Editing a nanobody against an Aquabacterium STAS/SEC14 domain-containing protein

The target was a STAS/SEC14 domain-containing protein from Aquabacterium sp.: MPYTMAFDQEGSYLTVIHTGLVTLDELERGRIEATQRLQDANCLRMMVNLLGKQQELSAFDLYRFNVGNAAALPPLLRVAVLHRPEHRREADYMAELAQRSGINLNVFTQHDLAIEWLLSGQRLSDLPLA

The starting nanobody, numbered sequentially like the target, was: QVQLQESGGGLVQPGGSLRLSCAASGSISRLDILGWYRQDPGKGRELVALIANGFPPAYAGSVKGRFTISRDNAKNTVYLEMSSLKPEDTAVYYCNAIVFGRGGYVDDFWGQGTQVTVSS

Folding the sequences together gives this model.
Amino acid sequence: MPYTMAFDQEGSYLTVIHTGLVTLDELERGRIEATQRLQDANCLRMMVNLLGKQQELSAFDLYRFNVGNAAALPPLLRVAVLHRPEHRREADYMAELAQRSGINLNVFTQHDLAIEWLLSGQRLSDLPLA
Amino acid sequence: QVQLQESGGGLVQPGGSLRLSCAASGSISRLDILGWYRQDPGKGRELVALIANGFPPAYAGSVKGRFTISRDNAKNTVYLEMSSLKPEDTAVYYCNAIVFGRGGYVDDFWGQGTQVTVSS
Repeated sequence: MPYTMAFDQEGSYLTVIHTGLVTLDELERGRIEATQRLQDANCLRMMVNLLGKQQELSAFDLYRFNVGNAAALPPLLRVAVLHRPEHRREADYMAELAQRSGINLNVFTQHDLAIEWLLSGQRLSDLPLA
Repeated sequence: QVQLQESGGGLVQPGGSLRLSCAASGSISRLDILGWYRQDPGKGRELVALIANGFPPAYAGSVKGRFTISRDNAKNTVYLEMSSLKPEDTAVYYCNAIVFGRGGYVDDFWGQGTQVTVSS
């Protein structure tokens, strides 16, 4: 089940949508594409929409994915993760791992709250090359 | 371009202890995750433990409290201290190193494996 991704109409953030049986390999491939698109657009905001994901990932897969995020994602990237309420254990662990590695990531079950938080962060005018 | 060499396997009685070592060599810029897997004949590899700098180690539930993973960054070596060994721990143990590259690419490296046998 592949992911899809697109910027919002104003180009303020990238949304990545995962559906179905999401594997670690799918997540790692999505990171490569998302990183390239964020870099090309000079964008530091991303929404990861996991509402369509059928099963929680294992703790080991989350650990590996988070270490990879810490190594590979842009340092100033702001990430909102939208998850199903029944996947709270996965989301809480993902947030814990992100906090330990300094990744600016928060988890949400409501789309409006995720967007509000995502847009309240770093402005483009604050970038070093502005 | 990374080579991994395991050592420390062998035959041990139930309740015994072993220490596995895995030394990394070759073209090493950094090793982001070091880990141990194990495999019974005819089955897939089962993850046993992972360690990355800045994170607490992660363990499979079946080994938590009995096995300890650690790493020595100066020697590029990972260890697995195994205690209270059970016959169910009998397997070939593989060392794994993961390197994250530019743009999120992932390289995996594997050792040849070392046999651990727990038998009375």

All the structures and binding outcomes here are computational predictions, and none comes from an assay.

1. For valine in place of the nanobody's Ala58, in CDR2, and arginine in place of Tyr105, in CDR3, predicted binding was much higher. Valine offered more hydrocarbon to the target's Phe60 and Tyr63, the same rings alanine had touched. Tyr105 had rested on target Ile32, whereas arginine found no steady partner. Elsewhere, the nanobody's Phe55 picked up target Arg100, and its Phe100 picked up target Arg64. We could not divide the credit, and both edits entered the working design.

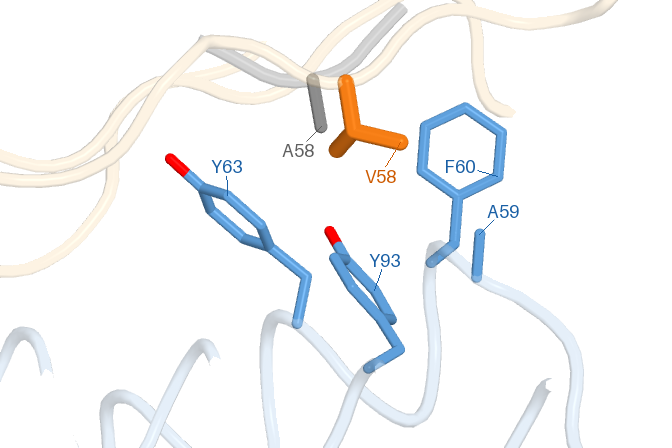
Valine in place of Ala58 near target Ala59, Phe60, Tyr63 and Tyr93, with the old side chain gray, the new one orange and target residues blue. Only one of the repeated predictions is pictured each time, with dashes for its possible hydrogen bonds; the text counts only contacts that most of the models share.

2. Isoleucine in place of Leu50 and glutamate in place of Phe55, both in CDR2, sharply weakened predicted binding. Leu50 had lain against target Phe60 and Tyr63, and Phe55 against Tyr63, Val67, Leu97, Arg100 and Ser101. The variant had no reliable docking position. Burying a charge on that largely greasy patch may have been costly, though either edit could have been responsible.

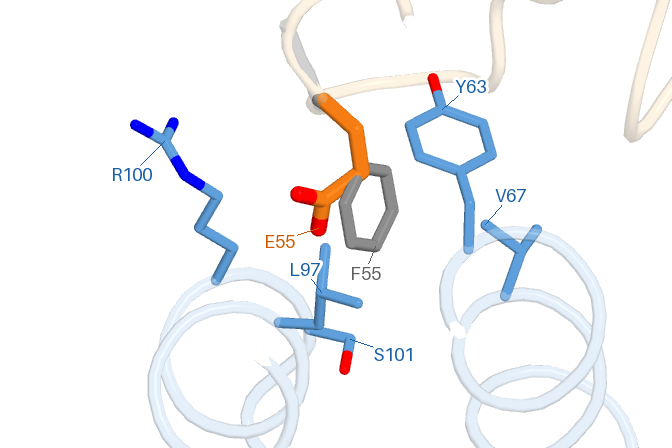
Glutamate in place of Phe55, overlaid on the earlier pose near target Tyr63, Val67, Leu97 and Arg100.

3. With tryptophan in place of Phe55, predicted affinity sank below that of the working design. The larger ring kept all of phenylalanine's partners and reached target Asn66 too. Touching more did not help, perhaps because the site had little room for extra bulk.

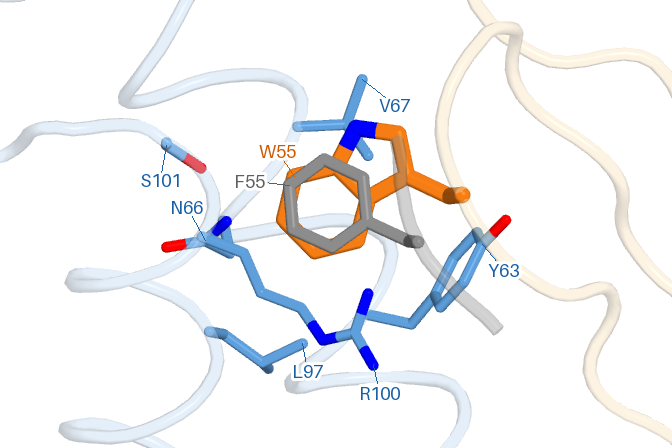
Tryptophan in place of Phe55 among target Tyr63, Asn66, Val67, Leu97, Arg100 and Ser101.

4. What happened with glutamine in place of Ile33, in CDR1, and serine in place of Pro56, in CDR2, was that computed binding went far down. Ile33 had covered target Arg64 and Val67, while Pro56 had touched Arg100 and made a backbone hydrogen bond to Tyr63. Now the nanobody docked differently: glutamine met target Ile17 and hydrogen-bonded to Asn49, and serine's backbone bonded to Thr4. Losing a hydrophobic side chain and a rigid proline together may have undermined the original fit.

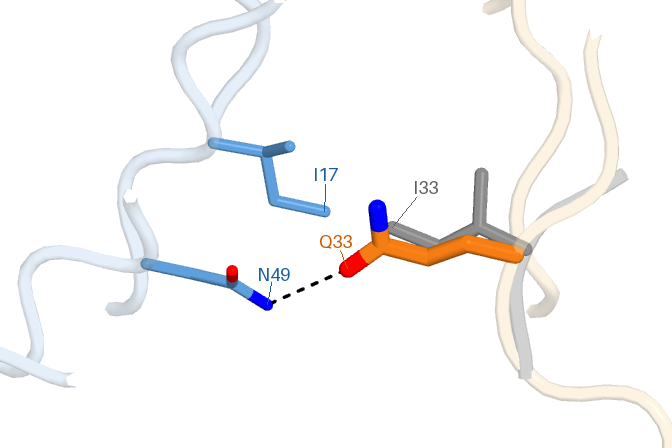
Glutamine in place of Ile33 near target Ile17 and Asn49, with the old binder laid onto the new pose.

5. For tyrosine in place of Arg30, in CDR1, and alanine in place of Phe100, in CDR3, the model expected binding to fall steeply. Arg30 had only grazed target Ala71, but Phe100 had spread across Arg64, Val67, Gly68 and Ala71. No dependable pose emerged. Removing that ring seemed the likelier cause, although the pair could not prove it.

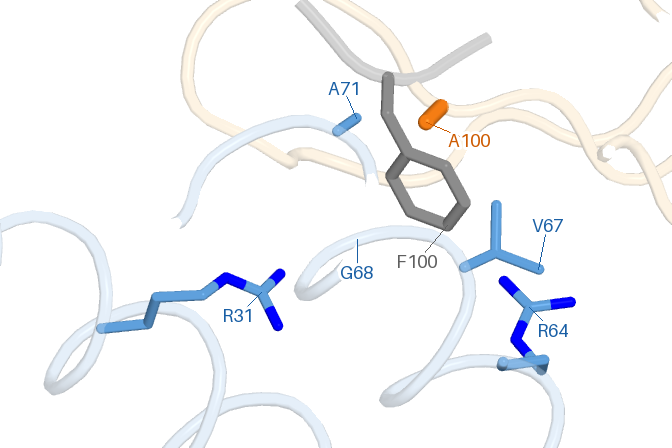
Alanine in place of Phe100 near target Arg64, Val67, Gly68 and Ala71.

6. Next came isoleucine in place of Val58 and leucine in place of Tyr59, and the prediction for binding was about unchanged. Isoleucine added target Ala59 to valine's Phe60 and Tyr63, while the leucine, like the tyrosine, merely brushed Phe60. A slightly larger aliphatic residue seemed acceptable at 58, but neither edit was kept.

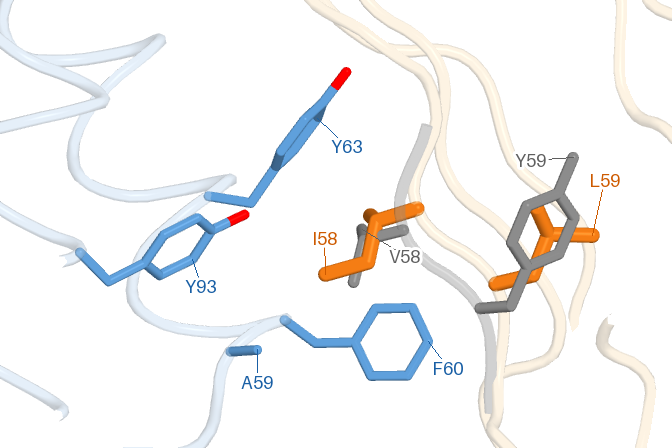
Isoleucine in place of Val58 and leucine in place of Tyr59, near target Ala59, Phe60, Tyr63 and Tyr93.

7. For leucine in place of Ile33, predicted binding was higher. Leucine held on to target Arg64 and Val67 and also reached Tyr63, although the nanobody's Phe100 slipped off Arg64. These side chains are equal in size, so branching farther from the backbone probably suited the surface better. This became the working design.

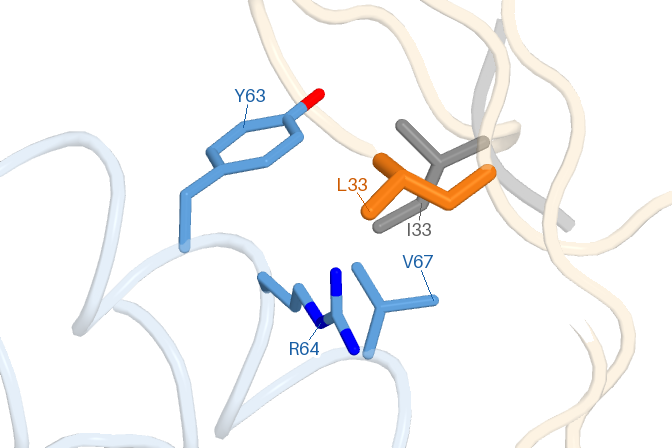
Leucine in place of Ile33 beside target Tyr63, Arg64 and Val67.

8. Arginine in place of Val58 weakened modelled binding. It retained target Phe60 and Tyr63, reached Ala59 and formed a hydrogen bond to Tyr93. That bond apparently did not repay the cost of holding a long, charged side chain against a hydrophobic surface.

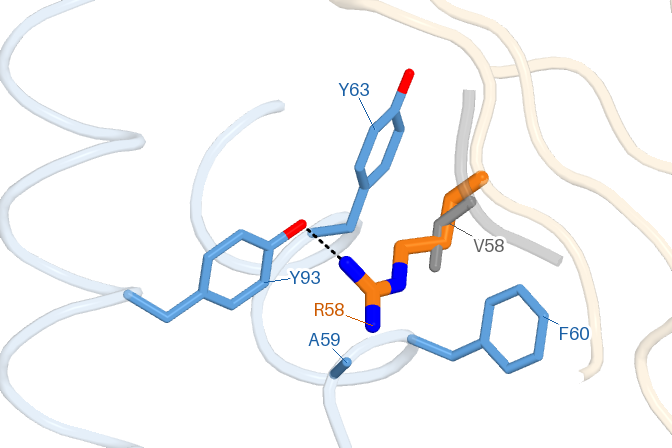
Arginine in place of Val58 near target Ala59, Phe60, Tyr63 and Tyr93.

9. With phenylalanine in place of Leu50 and tryptophan in place of Phe100, predicted affinity dropped below the working design's. Tryptophan regained target Arg64, and the nanobody's Leu31 met Ala70 and Ala71. But position 50 lost target Tyr63, keeping only Phe60, and the nanobody's Ala52, Phe55 and Ala60 lost their packing against Tyr63, Arg100 and Phe60, respectively. The added bulk may have eased CDR2 away from the target.

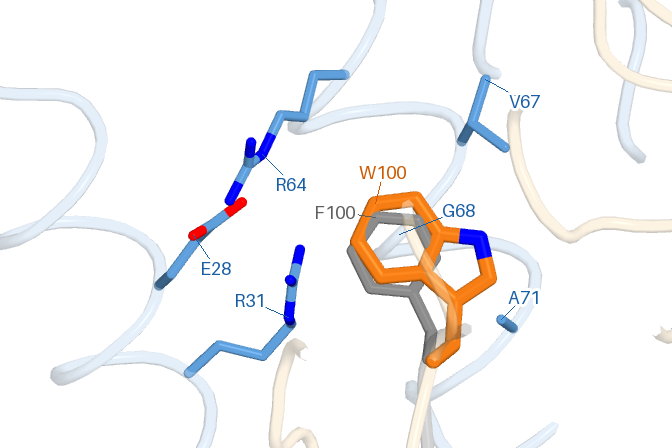
Tryptophan in place of Phe100 near target Arg64, Val67, Gly68 and Ala71.

10. With leucine in place of Gly54, in CDR2, and tyrosine in place of Val58, computed binding went down a long way. Glycine had scarcely reached target Arg100; leucine settled against Ser101, and tyrosine covered Ala59, Phe60 and Tyr63. Meanwhile, the nanobody's Ala52 lost its backbone hydrogen bond to Tyr63, and its Ala60 left Phe60. Either larger residue could have displaced the loop.

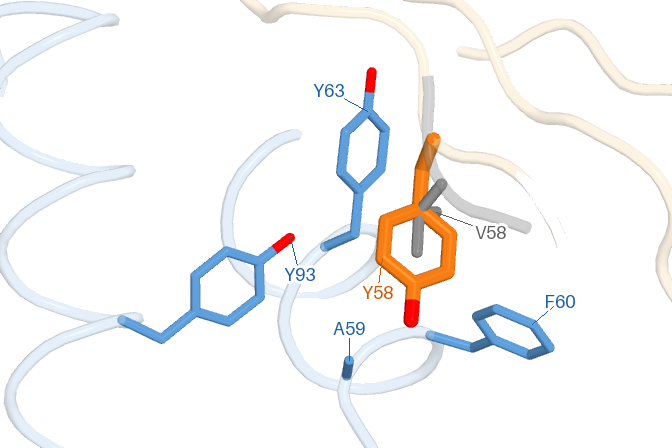
Tyrosine in place of Val58 near target Ala59, Phe60, Tyr63 and Tyr93.

11. For leucine in place of Phe55, the model expected binding to rise greatly. Leucine kept target Tyr63, Leu97 and Arg100, and gave up Asn66 and Val67, which the ring had touched in the working design. The contacts alone did not explain the gain, but alongside the tryptophan result, it suggested a site that preferred a compact hydrophobic group. The edit was carried forward.

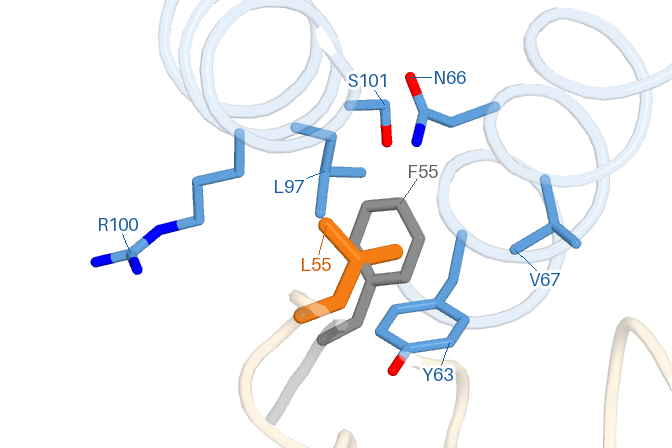
Leucine in place of Phe55 near target Tyr63, Asn66, Val67, Leu97 and Arg100.

12. The edit here was tyrosine in place of Leu33, and the forecast was much weaker binding. Tyrosine still lay on target Arg64 and Val67 but missed Tyr63. Isoleucine had missed it too, so the size of this drop suggested a further problem, perhaps a ring too large for the space.

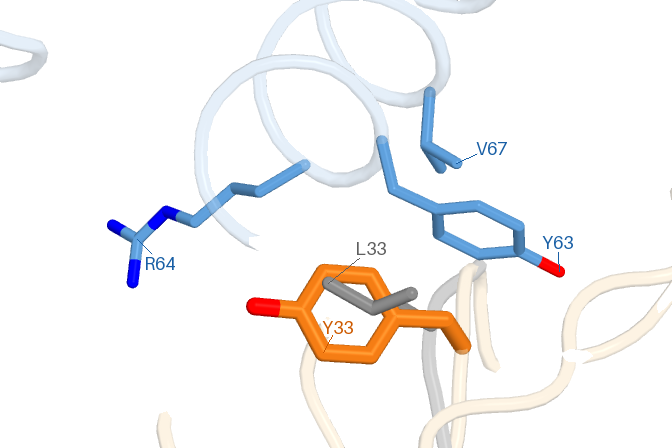
Tyrosine in place of Leu33 near target Tyr63, Arg64 and Val67.

13. For aspartate in place of Leu33, predicted binding was far lower. We might have imagined a salt bridge with target Arg64, but no credible complex formed. Leucine had also covered Tyr63 and Val67, where a short, charged group would probably shed water with little in return.

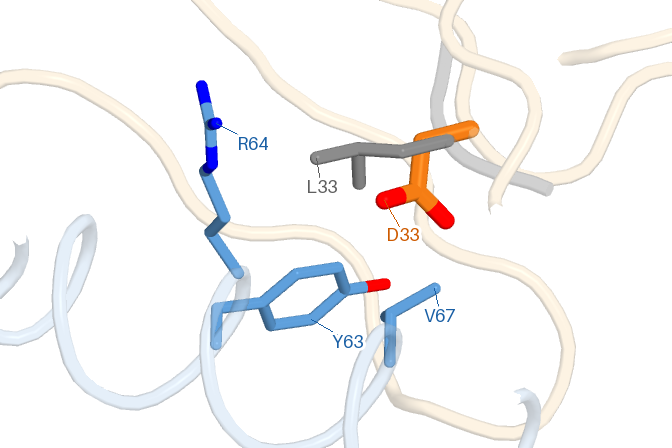
Aspartate in place of Leu33, overlaid on the earlier pose near target Tyr63, Arg64 and Val67.

14. Tryptophan in place of Phe100, by itself, had no clear effect on predicted binding. It added target Ala71 to the Arg64, Val67 and Gly68 that phenylalanine now covered, and was not kept. Its neutrality pointed to Phe50 as the likelier problem in variant 9, though the working design had since changed.

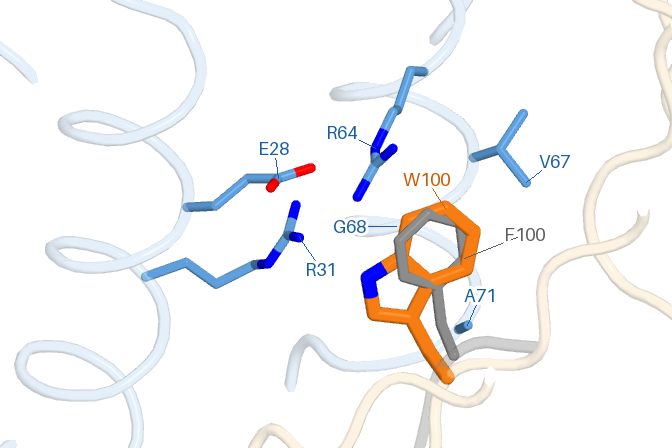
Tryptophan in place of Phe100 beside target Arg64, Val67, Gly68 and Ala71.

15. With alanine in place of Gly54, modelled affinity stayed about level with the working design's. Both residues only skimmed target Arg100, so an added methyl group seemed to matter little at this edge. Glycine stayed.

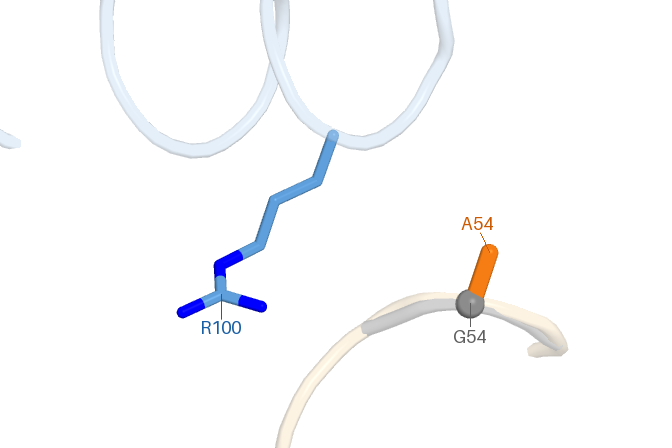
Alanine in place of Gly54 near target Arg100.

16. What happened with aspartate in place of Val58 was that expected binding went sharply down. Valine had by now nestled against target Ala59, Phe60 and Tyr63, whereas this variant could not be placed with confidence. After arginine, it was the second charge to fare badly here, consistent with a nonpolar site.

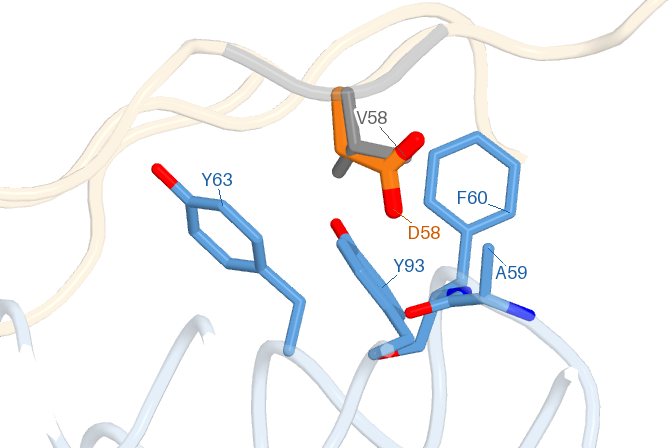
Aspartate in place of Val58, overlaid on the earlier pose near target Ala59, Phe60, Tyr63 and Tyr93.

17. For asparagine in place of Leu33 and tyrosine in place of Leu55, the model expected binding to fall a long way. The leucines had shared target Tyr63, one also covering Arg64 and Val67, the other Leu97 and Arg100. No convincing pose remained. Polarity at 33 and bulk at 55 were both plausible causes.

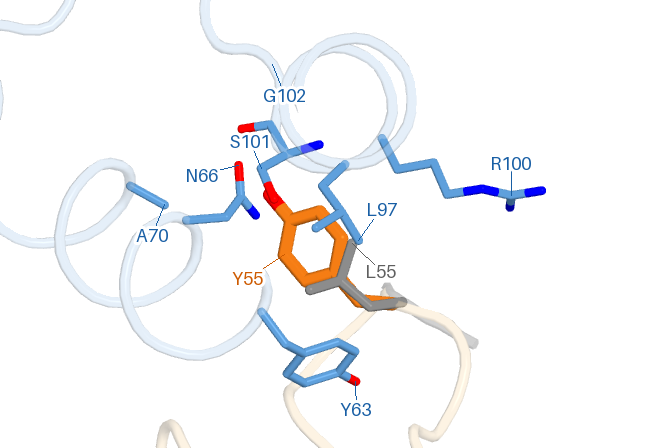
Tyrosine in place of Leu55, overlaid on the earlier pose near target Tyr63, Leu97 and Arg100.

18. With histidine in place of Asp32, in CDR1, the prediction for binding was essentially unchanged. Aspartate had hovered at the margin of target Val67 and Ala71, and histidine leaned on Ala71. This peripheral contact apparently added little, and aspartate stayed.

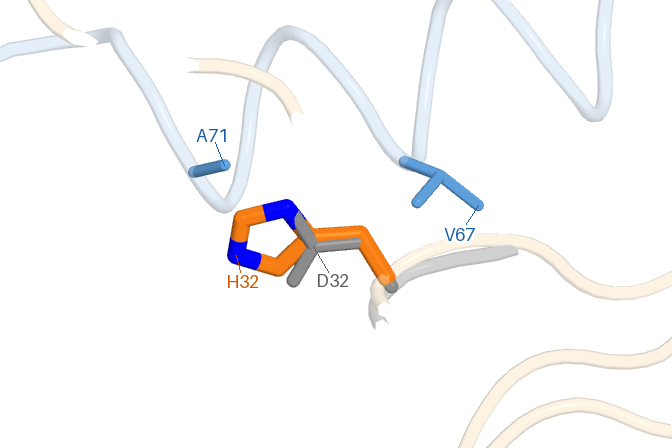
Histidine in place of Asp32 near target Val67 and Ala71.

The best design overall was variant 11, carrying Leu33, Leu55, Val58 and Arg105. It had a confidently modelled interface and was predicted to bind far better than the starting nanobody.

Its sequence was: QVQLQESGGGLVQPGGSLRLSCAASGSISRLDLLGWYRQDPGKGRELVALIANGLPPVYAGSVKGRFTISRDNAKNTVYLEMSSLKPEDTAVYYCNAIVFGRGGRVDDFWGQGTQVTVSS

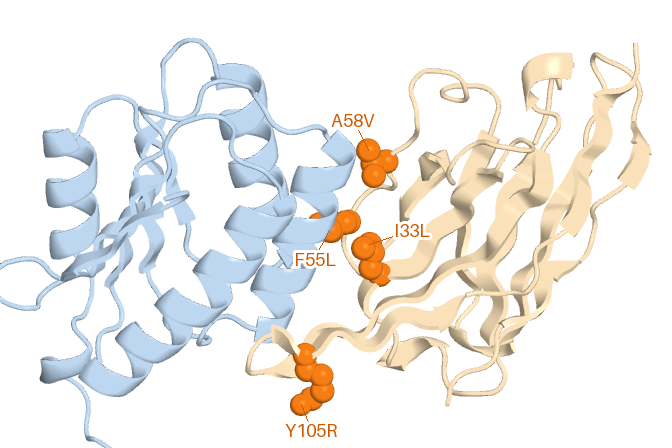
The final complex, with the target pale blue, the nanobody pale orange and the side chains that differ from the start as orange spheres.

So what did this target want? The predictions favored well-fitted hydrophobic side chains on the helical surface around its Phe60, Tyr63, Arg64 and Val67. On the nanobody, that meant leucine at 33 against Tyr63, Arg64 and Val67, leucine at 55 against Tyr63, Leu97 and Arg100, and valine or perhaps isoleucine at 58 against Ala59, Phe60 and Tyr63. At 100, either phenylalanine or tryptophan served to cover Arg64, Val67 and Gly68.

Around those positions, the best design retained Leu50 on target Phe60 and Tyr63, and the backbone hydrogen bonds from Ala52 and Pro56 to Tyr63. Its framework Leu47 and Ala60 met Phe60, and its Ile98 met Arg64, though none of these was tested alone. The predictions argued against charge at nanobody positions 33 and 58 and aromatic bulk at 33 and 55, and, less certainly, against rings at 50 and 58 or a small residue at 100. They favored a good fit over simply touching more of the target.